# Designing a minibinder against a COQ10 START domain protein

The target is Coenzyme Q-binding protein COQ10 START domain-containing protein, possibly a single domain of it: MRPVEYRFSTIWRIDAPVQDVWAAIQDSARWPEWWHNVERVDQLDAGSDQGVGAVQRYTWKGWLPYRLVFDMRVTRVEPLVALEGEATGDVEGAGRWSFSTGGHNLTVVRYDWCVRTNRTWMNALAPLLRPVFQWNHDAVMREGGAALARRLACASS

The starting binder has 72 residues: QPNFTFESDNEDEDSEEYRNKMAIEVAIFRAAVEAFEKMKKDKDDDDEDDEEELAAFLAAALTSALIYLKRQ

Modelled complex:
Amino acid sequence: MRPVEYRFSTIWRIDAPVQDVWAAIQDSARWPEWWHNVERVDQLDAGSDQGVGAVQRYTWKGWLPYRLVFDMRVTRVEPLVALEGEATGDVEGAGRWSFSTGGHNLTVVRYDWCVRTNRTWMNALAPLLRPVFQWNHDAVMREGGAALARRLACASS
Amino acid sequence: QPNFTFESDNEDEDSEEYRNKMAIEVAIFRAAVEAFEKMKKDKDDDDEDDEEELAAFLAAALTSALIYLKRQ
Repeated sequence: MRPVEYRFSTIWRIDAPVQDVWAAIQDSARWPEWWHNVERVDQLDAGSDQGVGAVQRYTWKGWLPYRLVFDMRVTRVEPLVALEGEATGDVEGAGRWSFSTGGHNLTVVRYDWCVRTNRTWMNALAPLLRPVFQWNHDAVMREGGAALARRLACASS
Repeated sequence: QPNFTFESDNEDEDSEEYRNKMAIEVAIFRAAVEAFEKMKKDKDDDDEDDEEELAAFLAAALTSALIYLKRQ
């Protein structure tokens, strides 16, 4: 069975300064506090050079009854602009966060996710379940962005 | 919520037809996983082949459920 590749892109528009949005996304150890689809983040390596080479292990549980566990190695940190990482584990591939401002208090965050899964059932059933997996990814990202916006709105008041 | 908007590369994401279709498919998927877990518990299986067994079970269950729904 040839591994199936998934390519998903989402955009968040958050009424918050880019510095605050960047800090929250970069501090992935605290994601489980507000992004409840993130069950656990374990820091495996601190990395160097502004965090490049850092490795975190993520346990994700979306709206479907399964978990994905994978390691992200940070490959690029461009403060307030981009965060990139390579995934290994239940998925293999790459993720990229891109940040820009739409004004004084508006941050636009693009997330690009391009992976193949190492889970046999996901590969075998991809023709039937690809739309469900895309729905699940969008749902996880939508909730994450909404939760971050709420968190940052409360912190700023 | 006035402080957040969301967009996806899924062009159908905002349509009512897409939401209704996905609610049904997600419900079928959850039901199939629940049935598999019950069947595994009742058979007293070990966990060594779970990925392949789950794949076969989901393929059968999802195909059957989708055919049944089309006949309604």

The site on the target comprises a strand from Arg7 to Asp15, a loop from Trp63 to Tyr66, and a helical stretch from Thr120 to Ala149. The binder meets it with a short strand, a loop and two helices.

All structures here are computed, and every verdict on binding comes from a prediction rather than a measurement. Each step makes substitutions in the template, the best binder so far, and is judged against it.

## The first helix and the target loop

The first step, R30K/A59G, is predicted to be harmless. Binder Lys30 keeps arginine's hydrogen bond to the backbone of target Trp63 and adds contact with Pro65, while position 59 still only grazes the target. The template is unchanged.

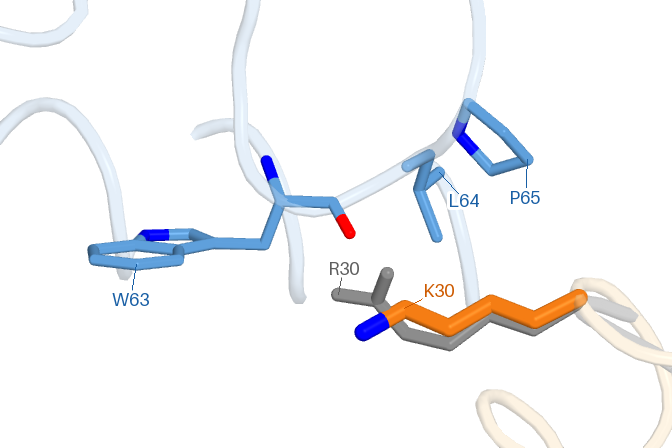
R30K beside target Trp63, Leu64 and Pro65, with the old side chain gray, the new one orange and the target blue. Throughout, dashed lines are the polar contacts of just the one model drawn; a bond that most other predictions lack is treated as absent in the text.

R30F/D50A ranks worse and is dropped. Binder Phe30 lies against target Trp63, Leu64 and Pro65, but cannot donate the hydrogen bond. Position 50 makes no steady contact either way, which suggests that a donor at 30 is worth more than extra packing.

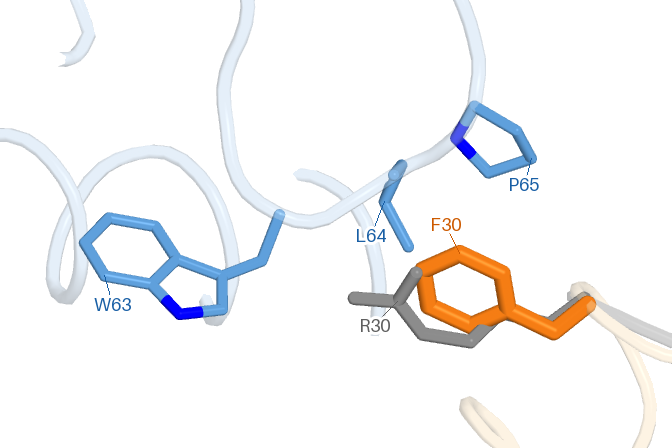
R30F with target Trp63, Leu64 and Pro65.

## The binder loop and strand

E13F/D14E/R19Q is predicted to improve binding. In the binder loop, Phe13 gives up glutamate's salt bridge to target Arg142 and packs against Trp135, Asp138, Ala139 and Arg142. The longer binder Glu14 takes over the bridge, and in the first helix Gln19 hydrogen-bonds to target Trp135, where arginine had no steady contact. The design thus seems to gain packing without losing its charge pair. All three enter the template.

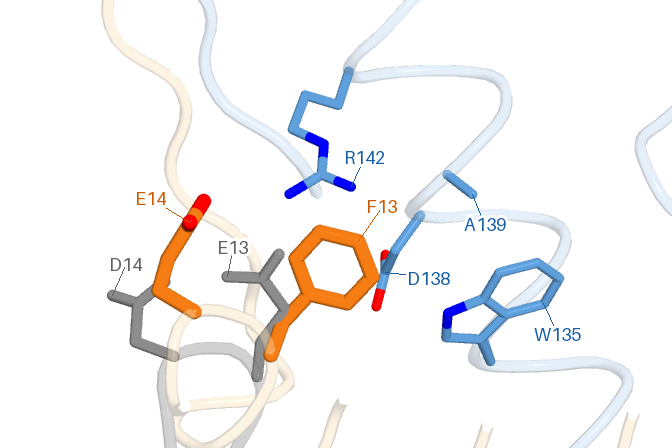
E13F and D14E with target Trp135, Asp138, Ala139 and Arg142.

F13E/Q19R/V26I ranks worse and is discarded. Binder Glu13 regains the bridge to target Arg142, but Glu14 loses it, and the restored carboxylate sits near the like charge of target Asp138. The ring's packing and the hydrogen bond from position 19 disappear, and binder Ile26 loses valine's contact with target Leu64. The result supports the pairing of Phe13 and Gln19 without separating their contributions.

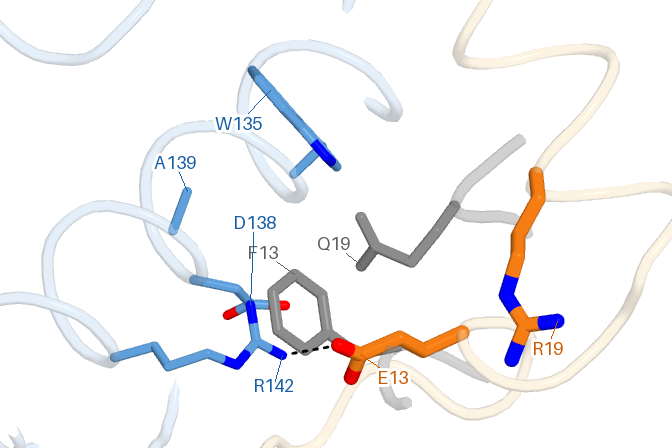
F13E and Q19R with target Trp135, Asp138, Ala139 and Arg142.

F6H/F13M is predicted to impair binding severely. Phe6, on the binder strand, nestles among target Thr10, Trp12, Asp138, Met141 and Arg142, whereas the smaller, more polar histidine keeps only Arg142. Binder Met13 holds target Trp135 and Asp138 but loses Ala139 and Arg142. Both changes probably leave surface poorly covered, so the template keeps its phenylalanines.

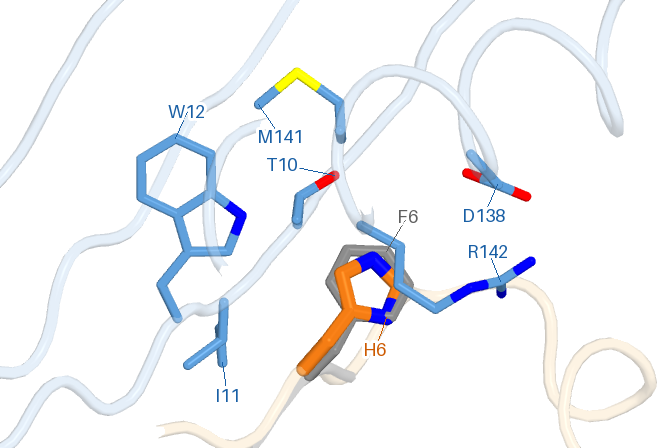
F6H with target Thr10, Trp12, Asp138, Met141 and Arg142.

With F4E/E7D/L54T, the design ranks worse and is set aside. Binder Phe4 covers a nonpolar patch of target Trp12, Ile14, Gly145, Ala146 and Ala149, which charged glutamate abandons. The shorter binder Asp7 retains its backbone bond to target Ile11 but loses the salt bridge to Arg13, and binder Asn3 no longer pairs with target Asp15. Binder Thr54 still touches target Trp121, so the likelier cause lies in the strand.

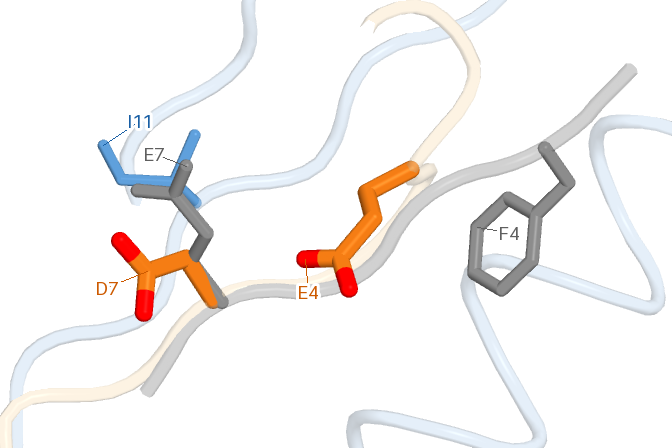
F4E and E7D near target Ile11, with the old binder laid onto the new pose.

## The helices and the ends of the interface

L54F/A55I is predicted to be helpful. In the binder's second helix, Phe54 meets target Trp121 as leucine did, and Ile55 extends alanine's contact with Trp121 to Ala124 and Leu125. Larger nonpolar side chains plausibly cover this greasy surface better, although binder Glu51 loses a salt bridge to target Arg119 and Leu58 parts from target Trp121. Both substitutions are carried forward.

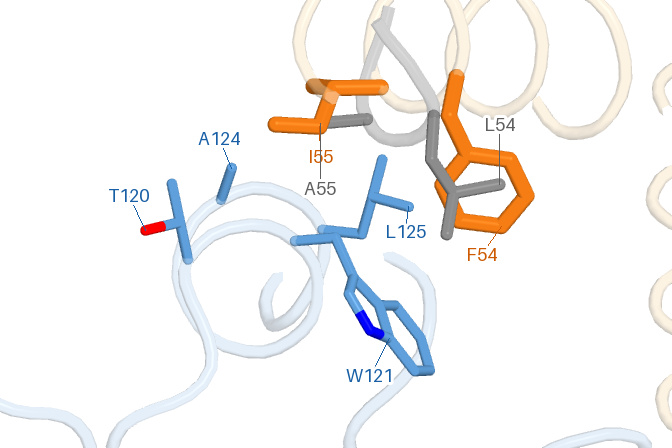
L54F and A55I with target Thr120, Trp121, Ala124 and Leu125.

F6W/E25Y/F29L/E51A ranks worse and is not kept. Binder Trp6 loses target Trp12 and Met141, perhaps because it is too bulky for the pocket. In the first helix, Leu29 keeps target Pro65 and Leu129 but gives up phenylalanine's reach to Leu64, Tyr66 and Trp121. Binder Ala51 loses target Thr120. These losses apparently outweigh the contacts binder Tyr25 makes with target Leu128 and Val132.

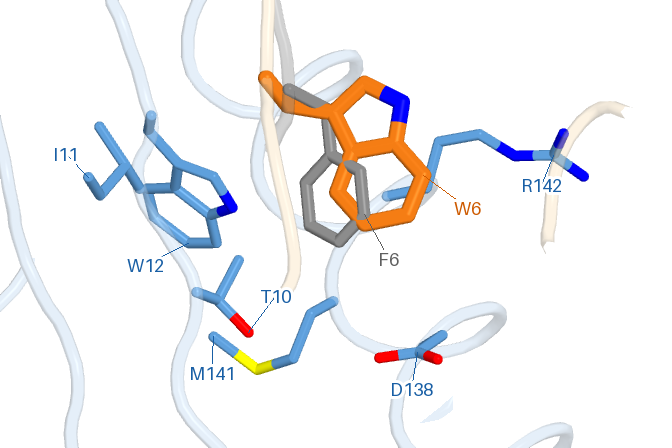
F6W with target Thr10, Trp12, Asp138, Met141 and Arg142.

N3P/A60E/L62M leaves predicted binding about the same, and the template stands. Binder Pro3 preserves the backbone bond to target Asp15, and position 60 has no steady contact. Binder Met62 keeps target Leu129 while losing Leu128, at no evident cost.

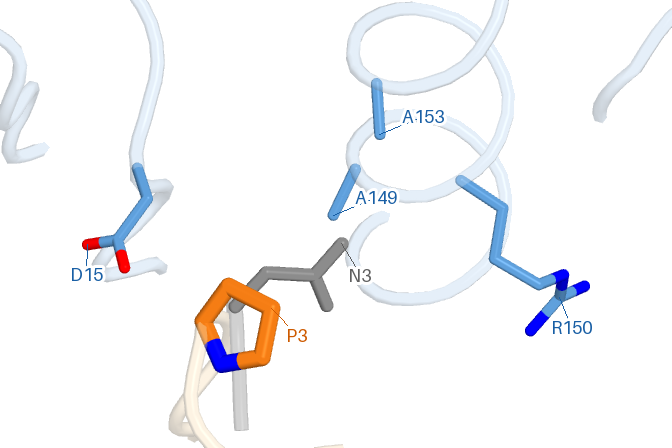
N3P with target Asp15, Ala149, Arg150 and Ala153.

T63I/L66R is also predicted to be harmless. Both binder positions previously only brushed target Leu128; now Ile63 packs against it and Arg66 hydrogen-bonds to its backbone. The added contacts bring no clear gain, and neither substitution is adopted here.

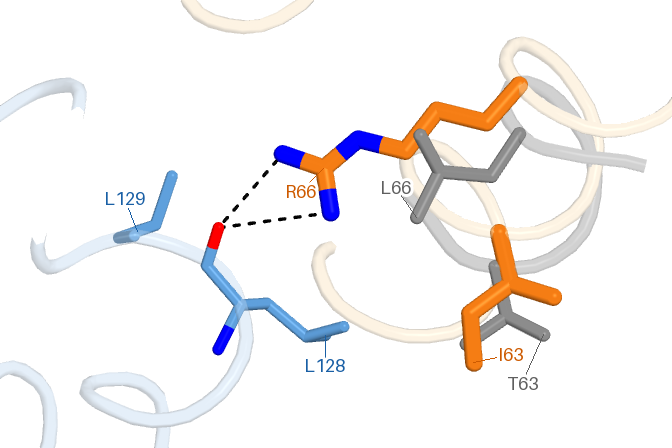
T63I and L66R with target Leu128 and Leu129.

N3P/T5E/L58I/L66R ranks better and becomes the template. Binder Pro3 and Arg66 again bond to the backbones of target Asp15 and Leu128, respectively. Binder Glu5 keeps threonine's backbone bond to target Arg13 and now also lies against that residue, while Ile58 touches target Leu125 as leucine did. Since N3P and L66R each appeared in a neutral step, T5E or L58I may matter more, though the combination could be responsible.

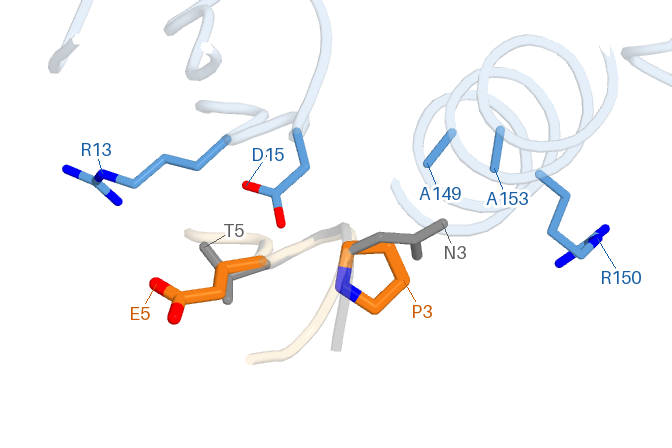
N3P and T5E with target Arg13, Asp15, Ala149, Arg150 and Ala153.

E5L/E7W/F29L/E51H is predicted to be very harmful and is rejected. The complex cannot be modelled with confidence, so only the old contacts offer clues. The binder gives up both glutamates beside target Arg13, the ring that links target Tyr66 and Trp121, and the glutamate bonded to the Trp121 backbone. The blame cannot be apportioned.

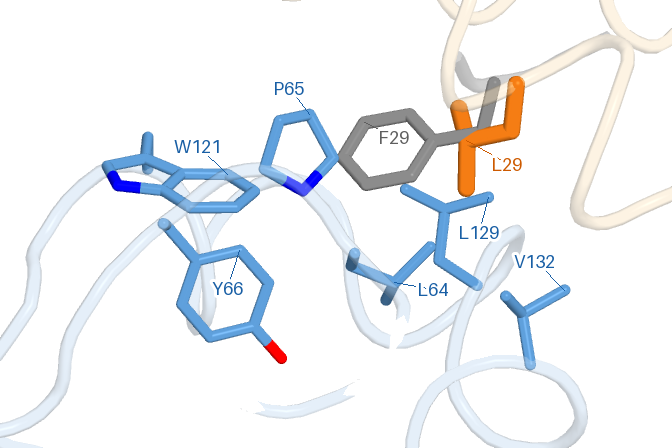
F29L with target Leu64, Pro65, Tyr66, Trp121, Leu129 and Val132.

## The middle of the second helix

For A56R/A59G, the ranking hardly moves and the template stays. Binder position 56 has no steady contact with either side chain, and position 59 merely skims target Leu125 and Leu128.

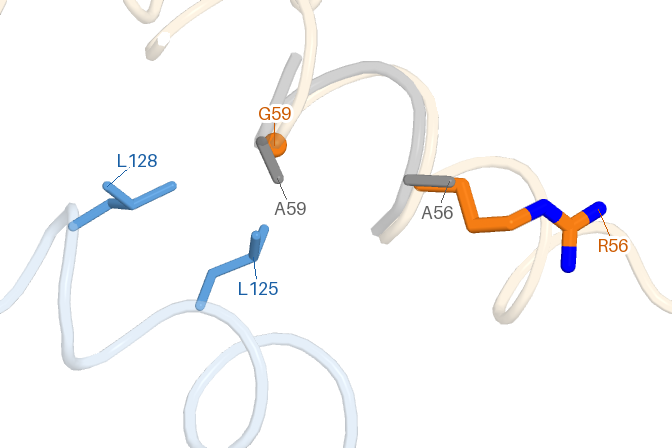
A56R and A59G near target Leu125 and Leu128.

E25L/I58L/A59G ranks worse and is dropped. Binder Leu25 gains packing on target Val132 and Leu58 adds target Trp121, yet binder Glu51 and Arg66 lose their hydrogen bonds to the target backbone. A shift of the second helix is one possible reading. Because A59G is tolerated in other steps, suspicion falls on the two leucines, but the contacts do not settle the matter.

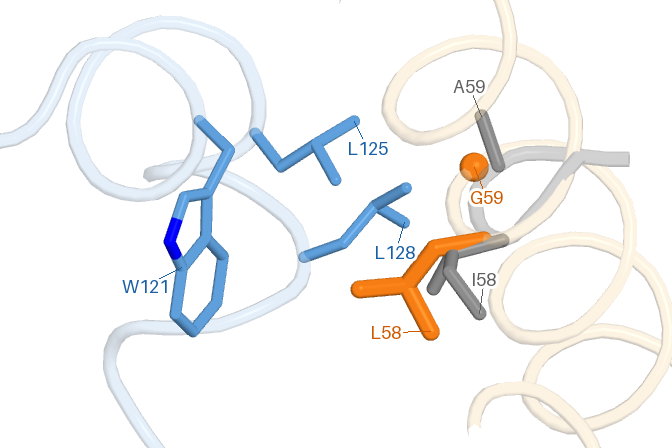
I58L and A59G with target Trp121, Leu125 and Leu128.

K41A/A59G is predicted to be neutral and is not adopted. Binder position 41, in the first helix, makes no steady contact, and removing the methyl group at 59 again changes little.

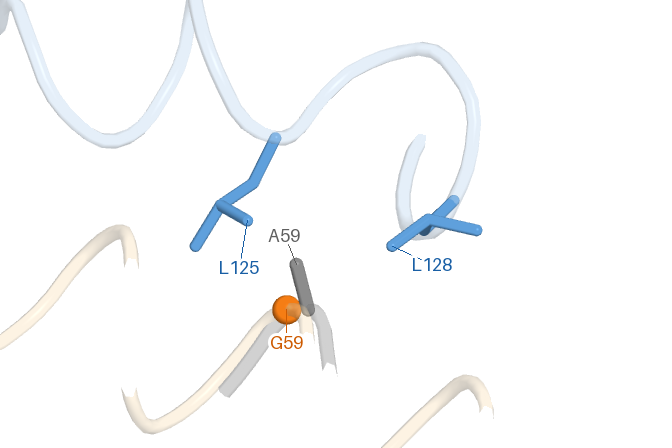
A59G near target Leu125 and Leu128.

## Across the strand and helices

F4L/R30K/D47E/R66K ranks level with the template, which is retained. Binder Leu4 loses target Ile14 and Ala149 but still covers Trp12, Gly145 and Ala146, suggesting that a smaller nonpolar side chain can serve where glutamate fared poorly. Binder Lys30 preserves the bond to target Trp63, Lys66 loses the bond to target Leu128, and position 47 remains without steady contact.

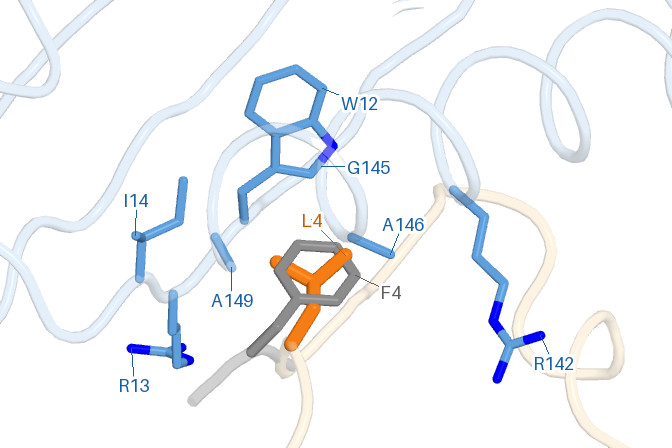
F4L with target Trp12, Ile14, Gly145, Ala146 and Ala149.

Q1H/D9H/A59P/L62M makes little predicted difference, so the template holds. Binder His9 removes a negative charge near target Asp138 and keeps the backbone pairing with Ser9, but loses aspartate's other contacts with Phe8 and Ser9. Binder Pro59 packs on target Leu125 and Leu128, while Ile55 loses target Leu125 and Arg66 loses its hydrogen bond. Binder positions 1 and 62 behave as before. Gains and losses may simply cancel.

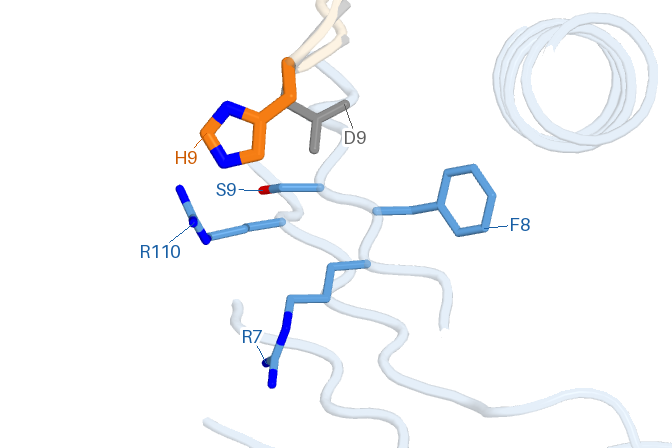
D9H with target Arg7, Phe8, Ser9 and Arg110.

F6I/M22W/V33M/I55W ranks far worse and is discarded, with no reliable model of the complex. It removes the binder's ring from the pocket at target Trp12 and enlarges the side chains facing target Pro131 and Trp135, Pro65, and Trp121. A poorly filled pocket and crowding are plausible causes, but neither can be confirmed.

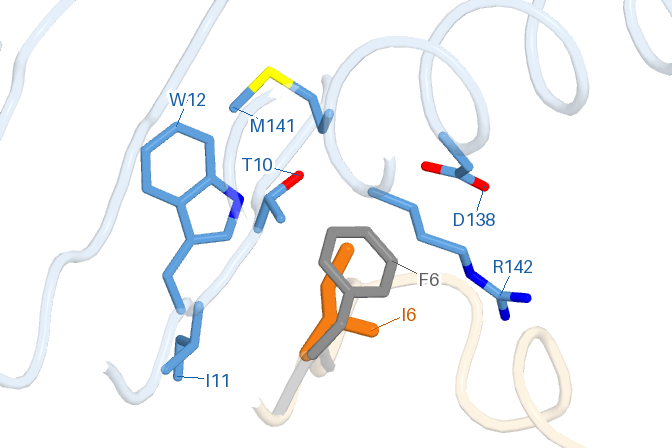
F6I with target Thr10, Trp12, Asp138, Met141 and Arg142.

## What the target asks of a binder

The best design carries N3P/T5E/E13F/D14E/R19Q/L54F/A55I/L58I/L66R. It ranks far better than the start, and its interface is predicted with confidence.

Its sequence is: QPPFEFESDNEDFESEEYQNKMAIEVAIFRAAVEAFEKMKKDKDDDDEDDEEEFIAFIAAALTSARIYLKRQ

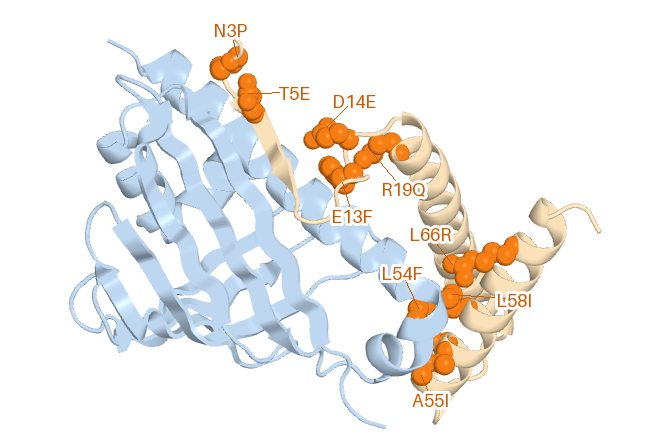
The final complex, with the target pale blue, the binder pale orange and the side chains that differ from the start as orange spheres.

The predictions favor a binder strand that pairs with the target backbone at Ser9, Ile11, Arg13 and Asp15, with binder Glu5 and Glu7 beside target Arg13. Binder position 4 suits phenylalanine or leucine. Position 6 appears to need phenylalanine, since every design replacing it ranks worse, though always with other substitutions present. Around target Trp135 and Arg142, the favored binder set is aromatic Phe13, acidic Glu14 and polar Gln19.

In the binder helices, the predictions favor Phe29 spanning the target's loop and helical surface, and arginine or lysine at 30 to bond to the backbone of target Trp63. Nonpolar Phe54, Ile55 and Ile58 cover the patch around target Trp121 and Leu125, while binder positions 41, 56, 59 and 60 appear tolerant.

They disfavor a negative charge at binder position 4 or 13, the loss of the rings at 6, 13 and 29, and a side chain at 30 that cannot donate a hydrogen bond. Enlarging several packed residues at once also looks risky, and added contacts do not by themselves improve predicted binding.